Substitutions in a nanobody designed against Fusobacterium 8-oxo-dGTP diphosphatase

The target was 8-oxo-dGTP diphosphatase from Fusobacterium, an enzyme that hydrolyses an oxidized nucleotide. The site consisted mainly of strands and loops, with both charged and hydrophobic side chains.

Target sequence: MKKHLQVVGAMLVNKEGRILSTLRPLGKKLGNYWEFPGGKVEPGETKEEAVVREILEELDCHIEVEKEVGENTLDYGDVIITLTVFQCRMKDEVTVKEHDAFVWIKPENLLSLVWAPVDIPILEKIVEEKKGE

Starting nanobody (VHH) sequence: EVQLVESGGGLVQPGRSLTLSCAASGFTFDLFVFGWYRQAPGKQRELVAAINDRGTNYADSVKGRFTISRDNAKNSIYLQMNSLRPEDTALYYCARGFLTSKFDDFIYWGQGTQVTVSS

The predicted pose of the binder on its target:
Amino acid sequence: MKKHLQVVGAMLVNKEGRILSTLRPLGKKLGNYWEFPGGKVEPGETKEEAVVREILEELDCHIEVEKEVGENTLDYGDVIITLTVFQCRMKDEVTVKEHDAFVWIKPENLLSLVWAPVDIPILEKIVEEKKGE
Amino acid sequence: EVQLVESGGGLVQPGRSLTLSCAASGFTFDLFVFGWYRQAPGKQRELVAAINDRGTNYADSVKGRFTISRDNAKNSIYLQMNSLRPEDTALYYCARGFLTSKFDDFIYWGQGTQVTVSS
């Protein structure tokens, strides 16, 4: 049977309306894709609790969850991953850990980055909704 | 079942070349990043090269000598090793990782293939 894992991500928007995307360089761990920052939901946590914990751990930033932006499920063949992304209000300035790259990017330019596959449908929803504004 | 099967190792003289292969099955090949790691006796396993659909990266000790590549049609990853040196002697492992850093638990390893560089 395939494992089914729940992961969360945060859409963090700054005063200029730009969205934070982070990237772990290829060669330190086997990543190299832009992502919403986040991580796995641990046993006993809600998704909202998980995103608050992960952003504090990764970015040293306290957040308040505002709303769910989107959710996507991707079948990797041996594991199924569901990513839920929340819009969050930042209570502190973010501190991106050493060795990670980051960018604050305008919503209309989100798809100019190469995103992790599980994030892409959520990005497409965000971009489409911004066109209608 | 996830499988990564390395082949192509052997005993070679310094300065010669060798190609390692890794056949992958049991998962959606295109959704992952792959790497070659090596472990010499008494040492920790170290990354040699990594590849995803955007690019490659190499350990400094192998830059210019080793080339990682992939063939999506064959679900296979290769390591071309040129100008081999005795310090390249190690057990070489193929590895799979996710294309996301949110989730690092599923780095799968093959059984390894031995490369020995000796006069």
């Amino acid at each position: 049977m395939k494992k089914h894992l729940q992961v969360v991500g945060a859409m963090l928007v700054n005063k200029e309306g730009r969205i934070l995307s982070t990237l772990r360089p290829l060669g330190k761990k086997l990543g190299n894709y832009w992502e919403f920052p986040g991580g796995k939901v641990e046993p006993g946590e809600t998704k909202e609790e998980a995103v608050v914990r992960e952003i504090l751990e990764e970015l040293d930033c306290h957040i308040e969850v505002e709303k769910e932006v989107g959710e996507n499920t991707l079948d990797y063949g041996d594991v199924i991953i569901t990513l839920t992304v929340f819009q969050c209000r930042m209570k502190d300035e973010v501190t991106v850990k050493e060795h990670d790259a980051f960018v604050w990017i305008k919503p209309e330019n989100l798809l100019s980055l190469v995103w992790a596959p599980v994030d892409i449908p959520i990005l497409e929803k965000i971009v489409e909704e911004k066109k209608g504004e | 079942e996830v499988q990564l099967v390395e082949s192509g190792g052997g005993l070679v003289q310094p300065g010669r070349s060798l190609t390692l292969s890794c056949a992958a099955s049991g998962f959606t090949f295109d959704l992952f990043v792959f790497g070659w790691y090596r472990q010499a006796p008494g040492k920790q396993r170290e990354l040699v090269a990594a590849i995803n659909d955007r690019g490659t990266n190499y350990a400094d000790s192998v830059k210019g000598r080793f080339t990682i590549s992939r063939d999506n049609a064959k679900n296979s990853i290769y390591l071309q090793m040129n100008s081999l040196r005795p310090e390249d002697t190690a057990l070489y492992y193929c590895a799979r990782g996710f294309l996301t850093s949110k989730f690092d638990d599923f780095i799968y390893w093959g059984q390894g293939t031995q490369v020995t560089v000796s006069s």

Both chains were numbered sequentially, without an antibody numbering scheme. All structures and effects on binding were computational predictions, plausible but unmeasured. Each trial modified the working design, meaning the best design up to that point.

In trial 1, the CDR3 substitution L99P was predicted to improve binding. Proline kept the leucine's contacts with target Y33 and P117 and added target Y76, although binder R54 lost its contacts with target N32 and Y33. The compact ring may have fitted well between the tyrosines while stiffening the loop. L99P was carried forward.

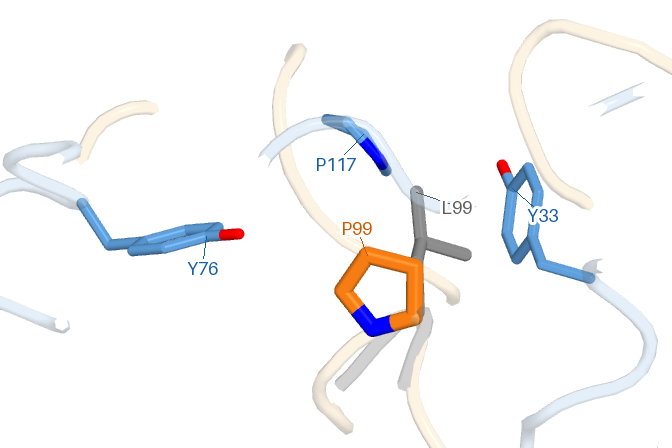
L99P beside target Y33, Y76 and P117, with the old side chain gray, the new one orange and target residues blue. The close-ups each come from a single predicted structure, whose polar contacts are dashed; only those that persist from model to model count as bonds in the text.

Trial 2 introduced F32K/G97M, and computed binding fell sharply. Binder F32 had rested against target Y76, while G97 had only grazed target L30. The variant could not be placed reliably on the target and was discarded. Exchanging an aromatic contact for a charge may have been costly, but the trial did not separate the two substitutions.

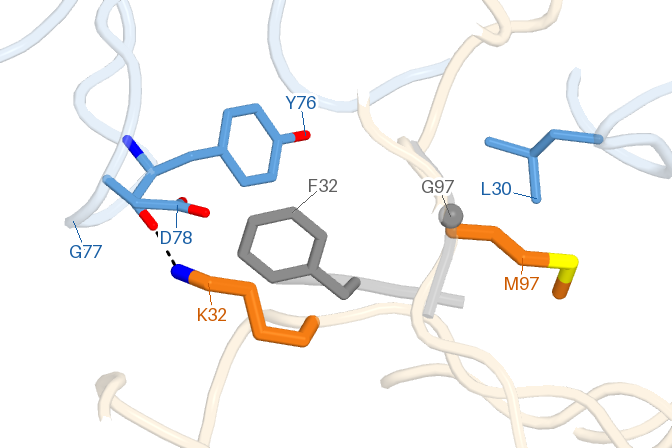
F32K/G97M with target L30, Y76, G77 and D78.

With F27L/K102E in trial 3, predicted affinity was far lower, and again no dependable binding arrangement emerged. Binder F27 had contacted target D78. Binder K102 had lain against target V7, G38 and G39, forming a salt bridge with E35 and a hydrogen bond to the F36 backbone. Glutamate would probably be repelled there, although F27L may also have contributed. Neither substitution was kept.

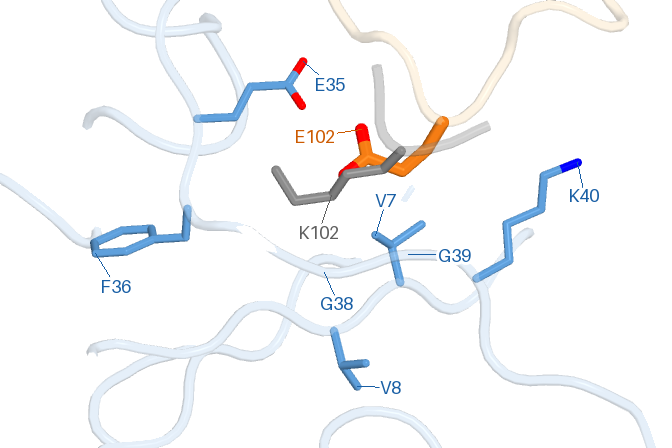
K102E with target V7, E35, F36, G38 and G39.

In trial 4, T28M/D53H left computed binding about the same. Binder M28 kept the hydrogen bond to target Y76, which joined the two backbones and so did not require threonine. Binder H53, like the aspartate, hydrogen-bonded to target Y33. Both added contact with these tyrosines without evident net benefit, and the pair was set aside.

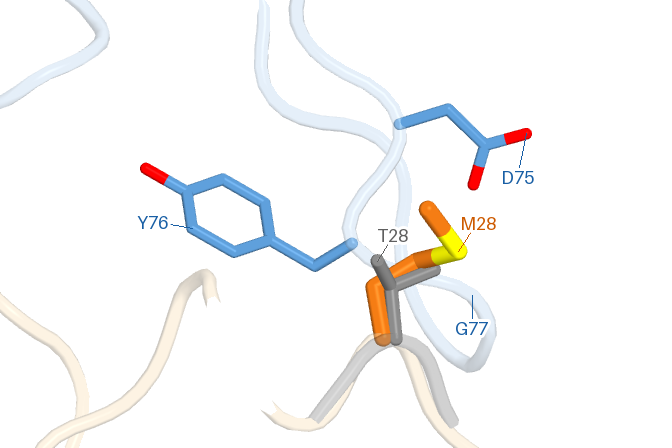
T28M with target D75, Y76 and G77.

Trial 5 tested Y58M/S101R, with little change in predicted affinity. Binder position 58 made no lasting target contact in either form. R101 kept the backbone hydrogen bond to target E35 and traded the serine's side-chain bond for salt bridges with target E58 and D100. However, it approached the positive target R24, and binder K102 and D105 lost salt bridges with target D119 and K40, respectively. Gains and losses may have cancelled, and the working design stood.

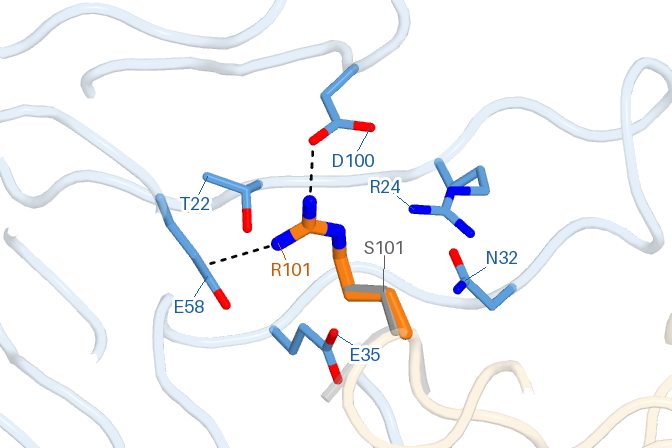
S101R with target R24, E35, E58 and D100.

Trial 6 made the CDR3 substitution F106L, and computed binding went up. Phenylalanine had touched target K3, L5 and V79, whereas leucine only brushed L5. Contacts shifted elsewhere: binder D104 gained a salt bridge with target R24, and binder A50 and D53 settled against target L30 and Y33, while binder K102 lost target L83 and D119. The smaller side chain may have let the nanobody seat more favorably. F106L joined the working design.

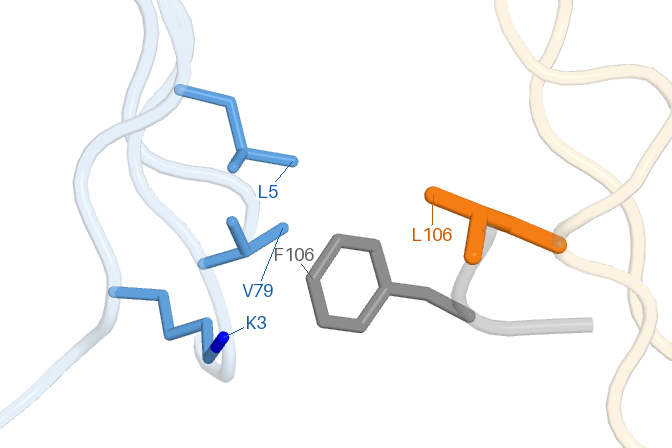
F106L with target K3, L5 and V79.

S101F, in trial 7, was predicted to impair binding and was dropped. The ring lay against target R24 and E35, and the backbone hydrogen bond to E35 survived, but the hydroxyl's bond was gone. Since arginine had been tolerated here, the likelier cause was an uncompensated loss of polar bonding among charged neighbors, rather than size alone.

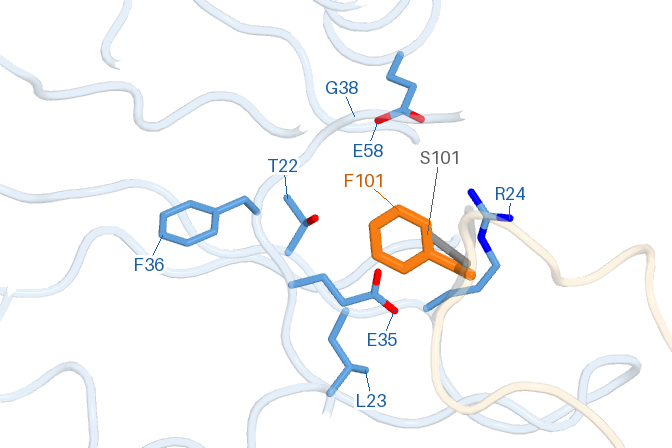
S101F with target R24, E35 and E58.

After I107D in trial 8, predicted affinity was essentially unchanged. Neither side chain engaged the target steadily from this CDR3 position, which was consistent with the added charge mattering little. Isoleucine was retained.

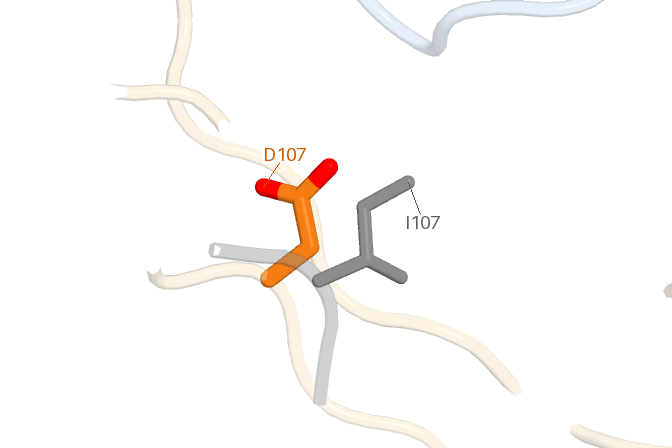
I107D, with no target residue near enough to be drawn.

Trial 9, R54V in CDR2, also made no appreciable difference to computed binding. Both side chains contacted target V114, suggesting that this hydrophobic contact needed neither the length nor the charge of arginine. The substitution was not adopted.

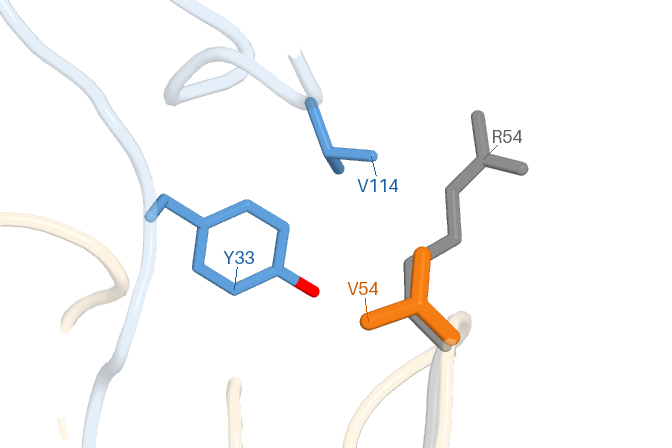
R54V with target Y33 and V114.

In trial 10, N57Y gave a similar predicted affinity to the working design. The tyrosine extended this CDR2 contact from target L26 to the adjacent G27, while binder A50 lost contact with target L30. Covering more of this loop brought no apparent advantage, and asparagine stayed.

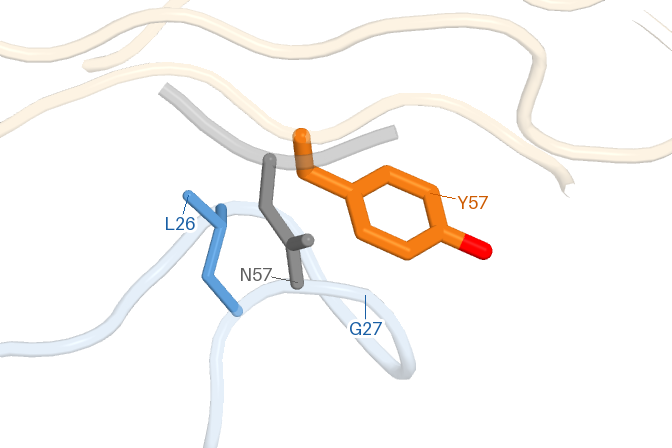
N57Y with target L26 and G27.

Trial 11 introduced F27A in CDR1, and computed binding went down. The phenylalanine had only skimmed target Y76, G77 and D78, yet its removal also cost the backbone hydrogen bond between binder T28 and target Y76. The ring may therefore have supported the shape of CDR1, and it was retained.

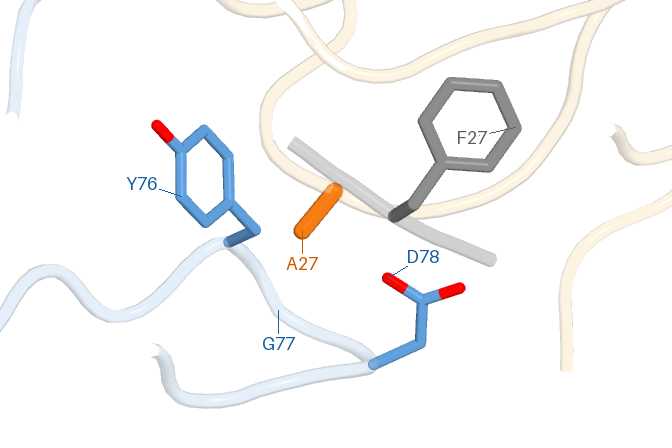
F27A with target Y76, G77 and D78.

K102D, in trial 12, was predicted to impair binding severely and was rejected. The lysine's salt bridge with target E35, its hydrogen bond to F36 and its contacts with V7, G38 and G39 all disappeared. Aspartate paired with target R24 but sat near the acidic target E54 and E58. This single substitution suggested that the pocket suited a long, positive side chain, in agreement with trial 3.

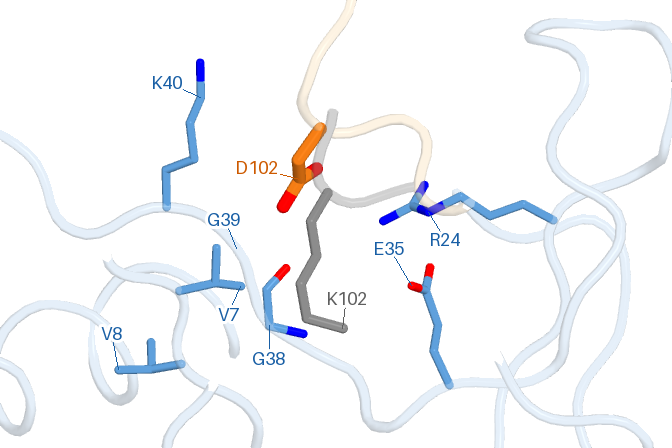
K102D with target V7, R24, E35, G38 and G39.

Trial 13 combined N52S/F103G, and predicted affinity was lower. Binder position 52 exchanged contact with target Y33 for a hydrogen bond to target N32. Binder F103 had covered target L5, V7, K40 and I81, none of which glycine held. Loss of this largely hydrophobic contact was a plausible cause, although the substitutions were not tested apart. Both were discarded.

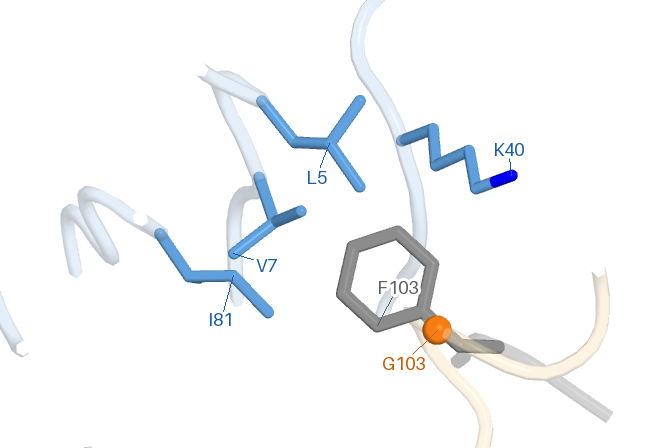
F103G with target L5, V7, K40 and I81.

In trial 14, G97M/T100S raised computed binding. Methionine reached target K29 from a position that had offered almost no contact, and serine preserved the threonine's hydrogen bond to target E35. Binder Y37 lost contact with target L30. Added packing, a less crowded hydroxyl or both could have helped, and the pair was carried forward. The result also cast suspicion on F32K in trial 2, although the surrounding sequence differed.

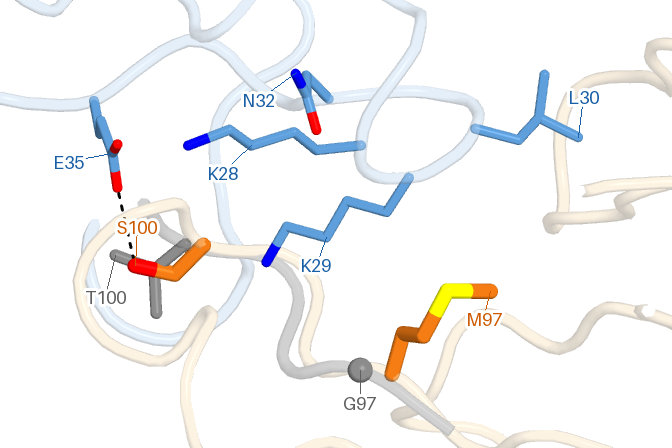
G97M/T100S with target K29, L30 and E35.

Trial 15 tested L31I/F103Y, which was predicted to impair binding. Binder I31 kept target Y76 but lost L74, and binder Y103 kept target V7, K40 and I81 but lost L5. Binder F98 also lost target I81, while binder L106 gained contact with L5. Altered branching and an added hydroxyl may have disturbed a close hydrophobic fit, but neither could be blamed alone. The pair was not kept.

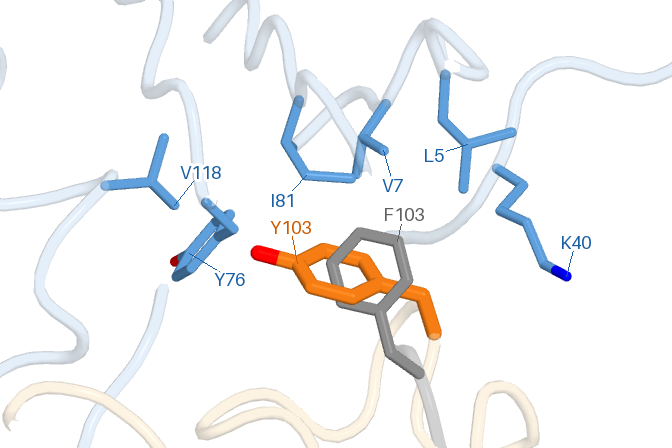
F103Y with target L5, V7, K40 and I81.

The best design overall carried G97M/L99P/T100S/F106L, all in CDR3. Its predicted binding was far better than that of the starting nanobody, and its interface was modelled with moderate confidence.

Final sequence: EVQLVESGGGLVQPGRSLTLSCAASGFTFDLFVFGWYRQAPGKQRELVAAINDRGTNYADSVKGRFTISRDNAKNSIYLQMNSLRPEDTALYYCARMFPSSKFDDLIYWGQGTQVTVSS

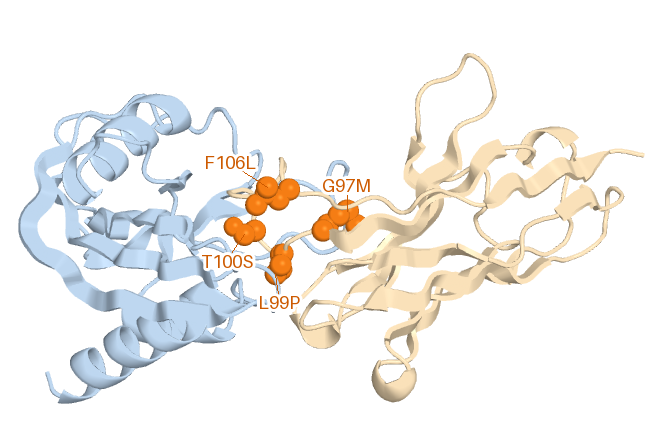
The final complex, with the target pale blue, the binder pale orange and side chains that differ from the start as orange spheres.

The predictions favored an interface carried by CDR3. Its polar center was binder K102, paired with target E35, alongside small hydroxyl-bearing residues at positions 100 and 101 that bonded to the same glutamate. Around them, the preferred binder had proline at 99, methionine at 97 (gained together with S100), phenylalanines at 98 and 103 against hydrophobic surface, and leucine rather than phenylalanine at 106. Binder R96, D104 and D105 complemented target D78, R24 and K40, respectively, while CDR1 held target Y76 through T28, L31 and F32, probably supported by F27. Substitutions tried at binder positions 54, 57 and 107 offered little. The predictions argued most strongly against an acid at 102, and also against phenylalanine at 101, alanine at 27, and combinations that replaced F32 or F103.